The target, the C-terminal domain-containing protein of sporulation initiation phosphotransferase B from Bacillaceae: MSKKWTTVDLLRHARHDWLNQLQLIKANLSLDRTERAKEIMNEVIELSREESRISNLKTPNLSEYLLTYNWLKHPVKLYGKVKGESGDFSLFEDELLHTTDELCDVLNNSISGYEEYSLTVTFEPEDHRVSYTFVGNLSDQENTLEKMKNIFSTHKSMALIESYIQENKCYFEFQLTS

The starting design, a 72-residue minibinder: SEAVAALNVMIEFVQNARELGMPEEIVEDLADDAEEIAEEGAEEEPELRPSIEEARERFEEAMEDFRRRAHQ

In silico complex, binder last:
């Protein structure tokens, strides 16, 4: 982890993000684009609900990592998603944080061009499952996939139960076991 | 009217503000914006003043509900 945030930094960033979103909504209202303003408002609401579910995983360091990663400019964008109501992933925090950080490292060094790339970490609290979905073109897919699989094999609490690999997309789903 | 439509967007936003974790000062800034929208709208379209005032009242109700929740 290359960035450490103070509490004041976190609060200032969050306030600035809210001000920016509100200004975008107001700008569309002043241009008589009420339908667009509603779309933006709904997007903000959906994002905030997702961030709340991420905040409730009982994983303070992982949640902070997920919620602040995109504040810095990285080629790969990182997203957290929770299916259903949030739940307790505290037993797996260190492994999930290290896995996510190592994956971001590998992927950021494996992309080519200026396309926008994304890594999504999806939590399934009901079954204590986690999945990683990468979307984007990789400069050497076979080499990158090997590095990712090596990362996954390091963490004994993460048992691979499904994977899917396409040219511009890969997916790995794990059952978490204590 | 455009004023009523704008006020309705703001009402919906305030109704979600507690769940969204919006800072109180940002939500309170909307009260000034709502007043300006209502005044300008009524000046531009005086025949719509009753419907604009109705929307303004619904906005004030949303703000009162938001403020009440902040003290729980």

The site lay mostly on target helices. Trp18, Leu19, Leu22, Ile25, Leu29, Met41 and Ile45 formed a hydrophobic surface, accompanied by charged and polar residues including Arg15, Lys26, Asp32, Thr34 and Arg49. The binder met it with its first two helices and the loop between them.

All structures here were computed, and each verdict reflects a predicted interface score, not a measured affinity. Every design was compared with the template, meaning the best sequence up to that point.

Design 1 made the mutations E12D and F13P in the binder's first helix, where Glu12 had rested on target Met41 and Phe13 on Ile25 and Met41. It scored below the template, and its position on the target was uncertain. Proline lacks the backbone hydrogen a helix needs, so it may have distorted this stretch while also removing a large hydrophobic side chain.

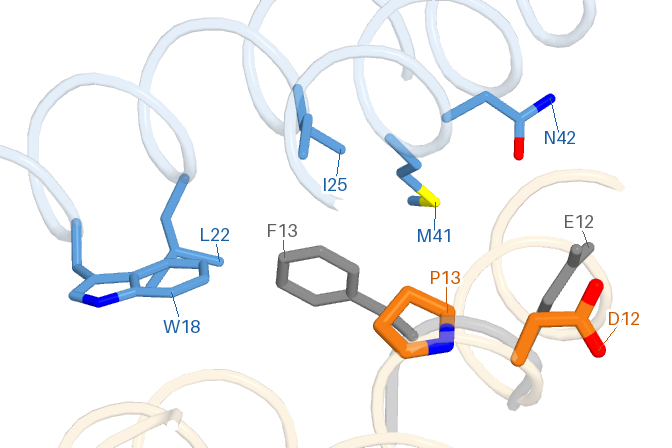
F13P and E12D near target Ile25 and Met41, with old side chains in gray, new ones in orange and target residues in blue. Only one of the repeated predictions is pictured each time, with dashes for its possible hydrogen bonds; the discussion ignores those that don't recur across predictions.

Design 2 paired E12W with L20W. Binder Glu12 had touched Met41, while Leu20 lay against target Trp18, Ile45 and Ser48, its backbone hydrogen-bonded to the serine. The pair underperformed in silico and gave no reliable pose. One or both tryptophans may have been too bulky to fit.

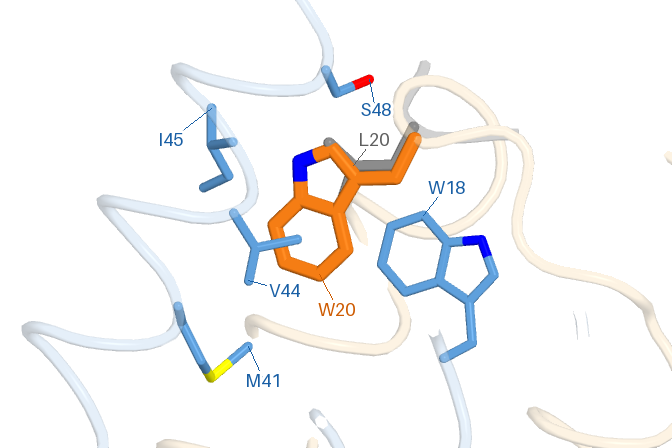
L20W beside target Trp18, Ile45 and Ser48.

E2D, E19Y and P23S came together in design 3. Binder Glu2 had sat near the like-charged target Asp32, Glu19 had formed a salt bridge with Arg49, and Pro23 in the loop had leaned on Trp18. The result scored below the template, with no dependable placement. Tyrosine cannot replace a salt bridge and serine makes a loop more flexible, so either could have contributed.

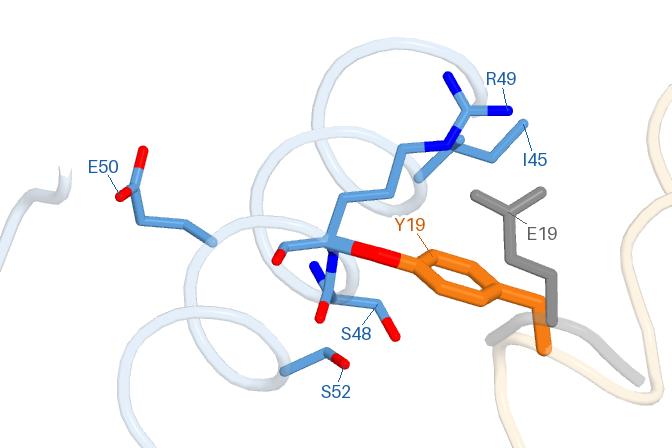
E19Y with target Ile45, Ser48 and Arg49.

Design 4 combined E12D, shortening the binder's neighbor of Met41, with N16L. Asn16 had touched target Ile45 and hydrogen-bonded to Arg49. This design underperformed in silico, and its docking was unresolved. Leucine's side chain cannot accept that hydrogen bond, and aspartate favors helices less than glutamate does; both are possible costs.

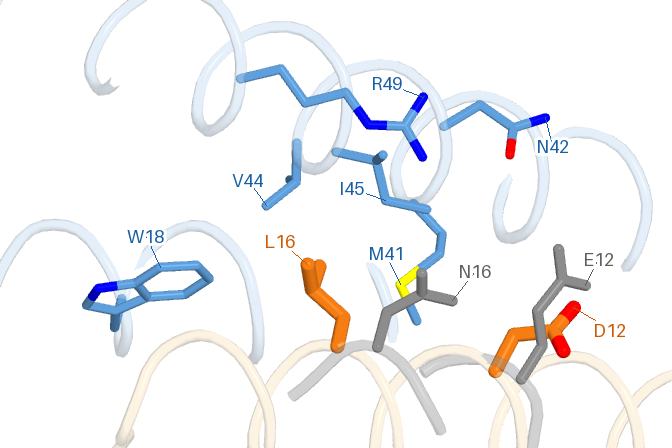
N16L and E12D near target Met41, Ile45 and Arg49.

Design 5 introduced N16Y and I26Y, replacing the binder asparagine beside Ile45 and Arg49 and a second-helix isoleucine that touched target Leu19. It scored about level with the template, which was retained. With no trustworthy pose, there were no contacts to explain why the tyrosines made so little difference.

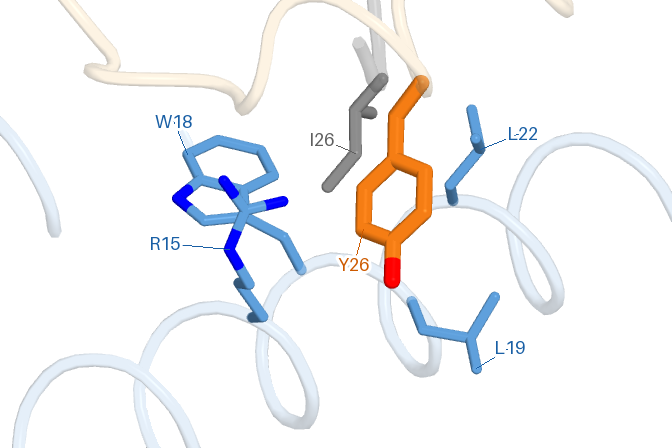
I26Y among target Arg15, Trp18, Leu19 and Leu22.

In design 6 the mutations were F13S and D33E. Binder Phe13 had covered Ile25 and Met41, and Asp33 had made a salt bridge with target Lys26. The score fell below the template's, and the binder could not be placed with confidence. Glutamate keeps the charge, so the likelier cause was a small polar serine leaving hydrophobic surface uncovered.

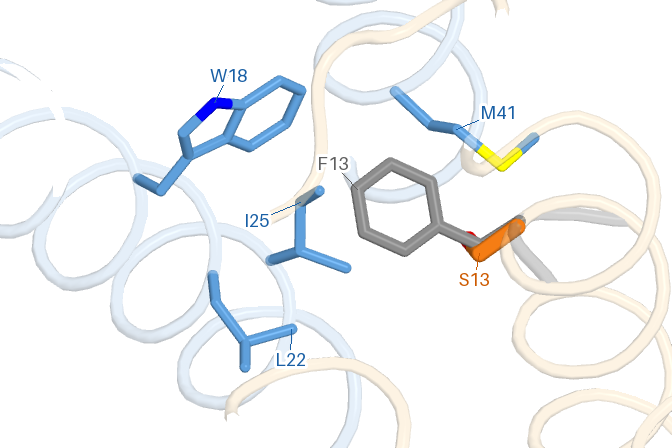
F13S laid onto the template's pose, with target Ile25 and Met41.

Design 7 carried A5F and E12R, at binder positions that had touched target Thr34 and Met41, respectively. It underperformed in silico, without a convincing arrangement on the target. Phenylalanine may have crowded a spot sized for alanine, or arginine may have been repelled by nearby target Lys38.

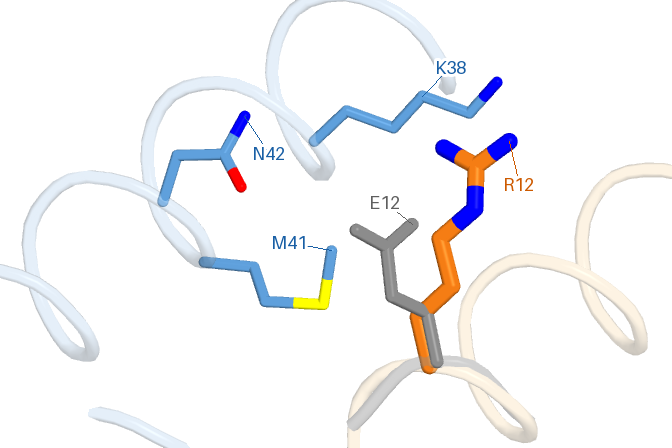
E12R laid onto the template's pose, beside target Lys38, Met41 and Asn42.

Design 8 applied F13D and E19I to the binder's partner for Ile25 and Met41 and its salt bridge to Arg49. It scored below the template and had no well-defined pose. The chemistry looked mismatched at both places, with a charge facing hydrophobic residues and a hydrocarbon facing arginine.

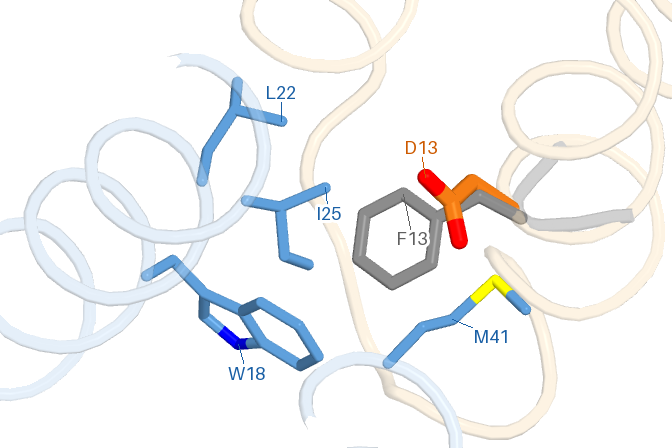
F13D laid onto the template's pose, facing target Leu22, Ile25 and Met41.

Design 9 changed the second helix with I26L and E40R. Binder Ile26 had touched only Leu19, and Glu40 had no consistent partner on the target. This design outperformed the template in silico by a wide margin and took its place.

Leu26 reached target Trp18 and Leu22 as well as Leu19. Arg40 formed a salt bridge with Asp32 and a hydrogen bond to the backbone of Ser30. Elsewhere in the binder, Met22 took over from Leu30 against target Leu22, and Glu2 gained a hydrogen bond to Thr34. Leucine branches farther from the backbone than isoleucine, which probably suited this patch, while arginine complemented an acidic target loop. Their separate shares could not be told apart.

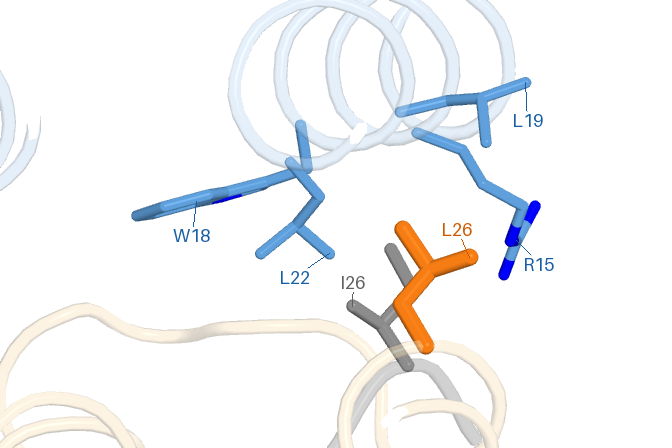
I26L against target Trp18, Leu19 and Leu22.

Design 10 added E2Q, F13L and E25D. In the new template, binder Glu2 was hydrogen-bonded to Thr34 but still close to Asp32. Phe13 touched Trp18, Leu22, Ile25, Met41 and Val44, and Glu25 paired with Arg15. The design scored far above the template, and all three mutations were carried forward.

Gln2 only grazed the target, Leu13 kept Leu22, Ile25 and Met41, and Asp25 preserved the salt bridge. Binder Leu26 now also reached Arg15, while Asn16 left Ile45. Removing the repulsion near Asp32 may have helped, as may a closer fit around the smaller leucine. The gain evidently did not require a broader footprint at position 13.

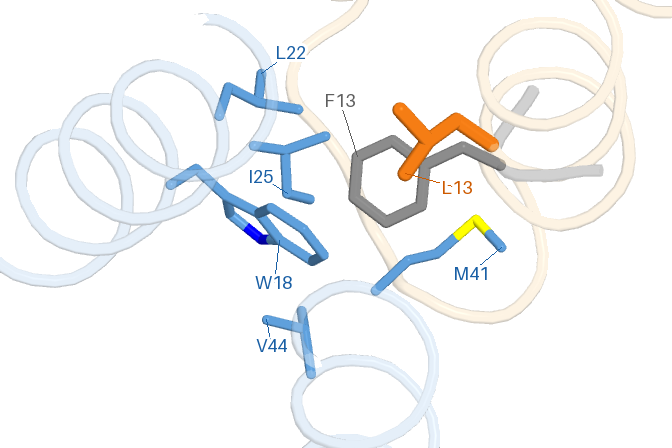
F13L with target Leu22, Ile25 and Met41.

Design 11 tried L20N and L26I. Binder Leu20 had been lying on Trp18, Ile45 and Ser48, and Leu26 on Arg15, Trp18, Leu19 and Leu22. It scored below the template. Asn20 hydrogen-bonded to Ser48 but gave up Ile45, which binder Asn16 picked up, and Ile26 lost Trp18. That lost packing, or a polar amide beside the tryptophan, may have outweighed the new hydrogen bonding.

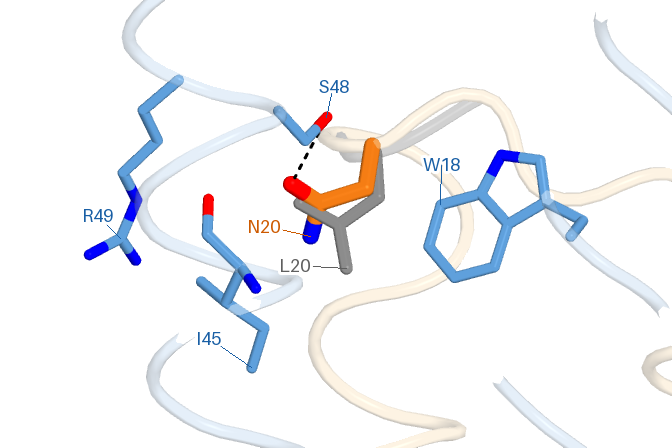
L20N near target Trp18, Ile45 and Ser48.

A5N and L26P made up design 12, altering the binder's contact with Thr34 and the leucine spanning Arg15, Trp18, Leu19 and Leu22. In silico, it underperformed badly. Asn5 still touched Thr34, and Gln2 gained a hydrogen bond to the backbone of Asp32. However, Pro26 held only Leu19 and Leu22, and binder Leu13 slipped off Ile25. Proline's short reach and strain on the helix were the more plausible cause, though it was not tested alone.

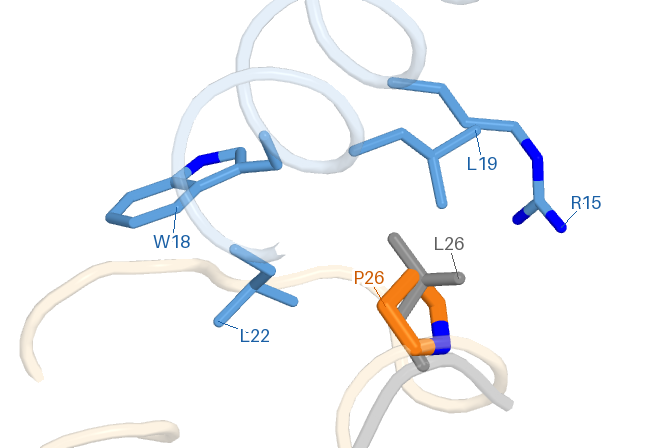
L26P with target Arg15, Trp18, Leu19 and Leu22.

Design 13 brought in P23S and D33R. Binder Pro23 had nestled against Arg15 and Trp18, and Asp33 had paired with Lys26. The score dropped far below the template's, and no clear pose emerged. Arginine would set a positive charge against the target lysine, while serine probably loosened the loop over Trp18.

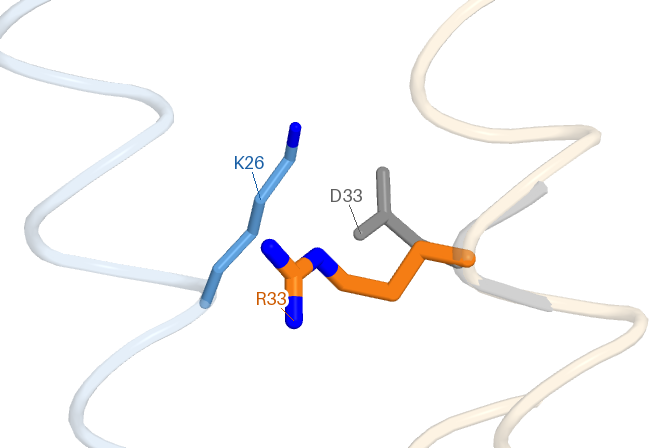
D33R laid onto the template's pose, next to target Lys26.

Design 14 combined M10T, L13F and G21L. Binder Met10 had touched target Leu29, Leu13 had sat on Leu22, Ile25 and Met41, and Gly21 had just brushed Trp18. It underperformed heavily in silico. Thr10 lost steady contact with the target, Phe13 added Trp18, and Leu21 remained peripheral. Uncovering Leu29 may have been costly, as may replacing a loop glycine, which can adopt backbone angles that leucine resists. Phenylalanine's own effect remained unclear.

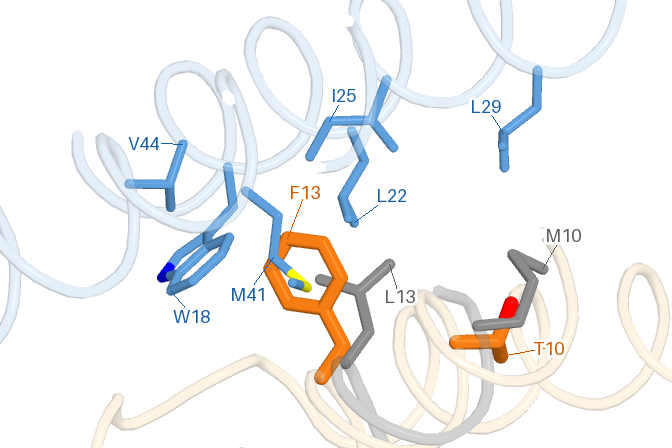
L13F and M10T near target Trp18, Leu22, Ile25, Leu29 and Met41.

Design 15 used E12A and L20A, trimming the binder side chains on Met41 and on Trp18, Ile45 and Ser48. It scored roughly even with the template, which stayed in place. Ala12 still touched Met41, and Ala20 kept Trp18 and a backbone hydrogen bond to Ser48. Binder Asn16 took up Ile45, while Val9 left Met41. Neither long side chain seemed essential, perhaps because alanine supports the helix and preserved the nearest contacts.

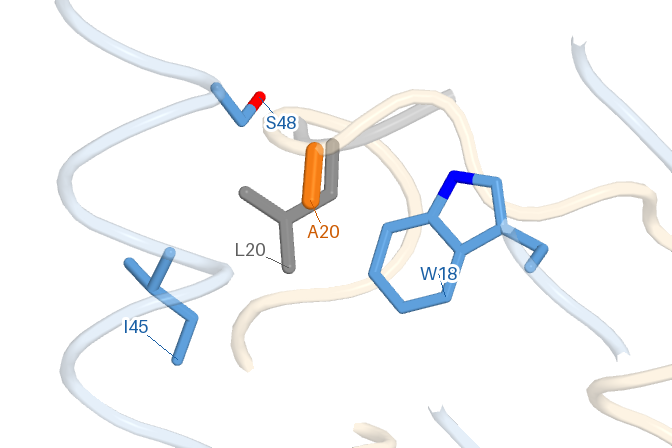
L20A beside target Trp18, Ile45 and Ser48.

The best overall was design 10, which scored far above the start and had a confidently predicted interface. It carried E2Q, F13L, E25D, I26L and E40R: SQAVAALNVMIELVQNARELGMPEDLVEDLADDAEEIAERGAEEEPELRPSIEEARERFEEAMEDFRRRAHQ

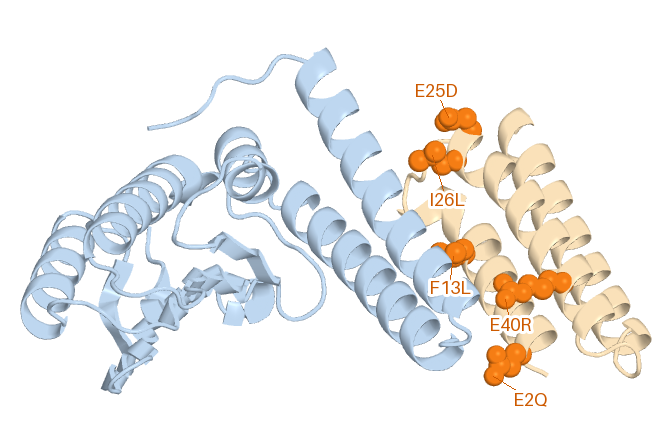
The final complex, with the target in pale blue, the binder in pale orange and side chains that differ from the start as orange spheres.

For this target, the predictions favor a hydrophobic center built from medium-sized side chains: binder Leu26 across target Trp18, Leu19 and Leu22, Leu13 on Leu22, Ile25 and Met41, and Met10 on Leu29. Loop residues Met22 and Pro23 help cover Trp18. Around that center, they favor acids at binder positions 19, 25 and 33, facing Arg49, Arg15 and Lys26. Near target Asp32, a neutral residue at 2 and arginine at 40 accompanied the gains, although the arginine's salt bridge was not among the final contacts. Positions 12 and 20 tolerated alanine.

The predictions argue against proline at helical positions 13 and 26, polar residues at 13, tryptophans at 12 and 20, a positive charge opposite Lys26, and replacing the loop's glycine or proline. Since every design changed several residues at once, each of these preferences remains an inference.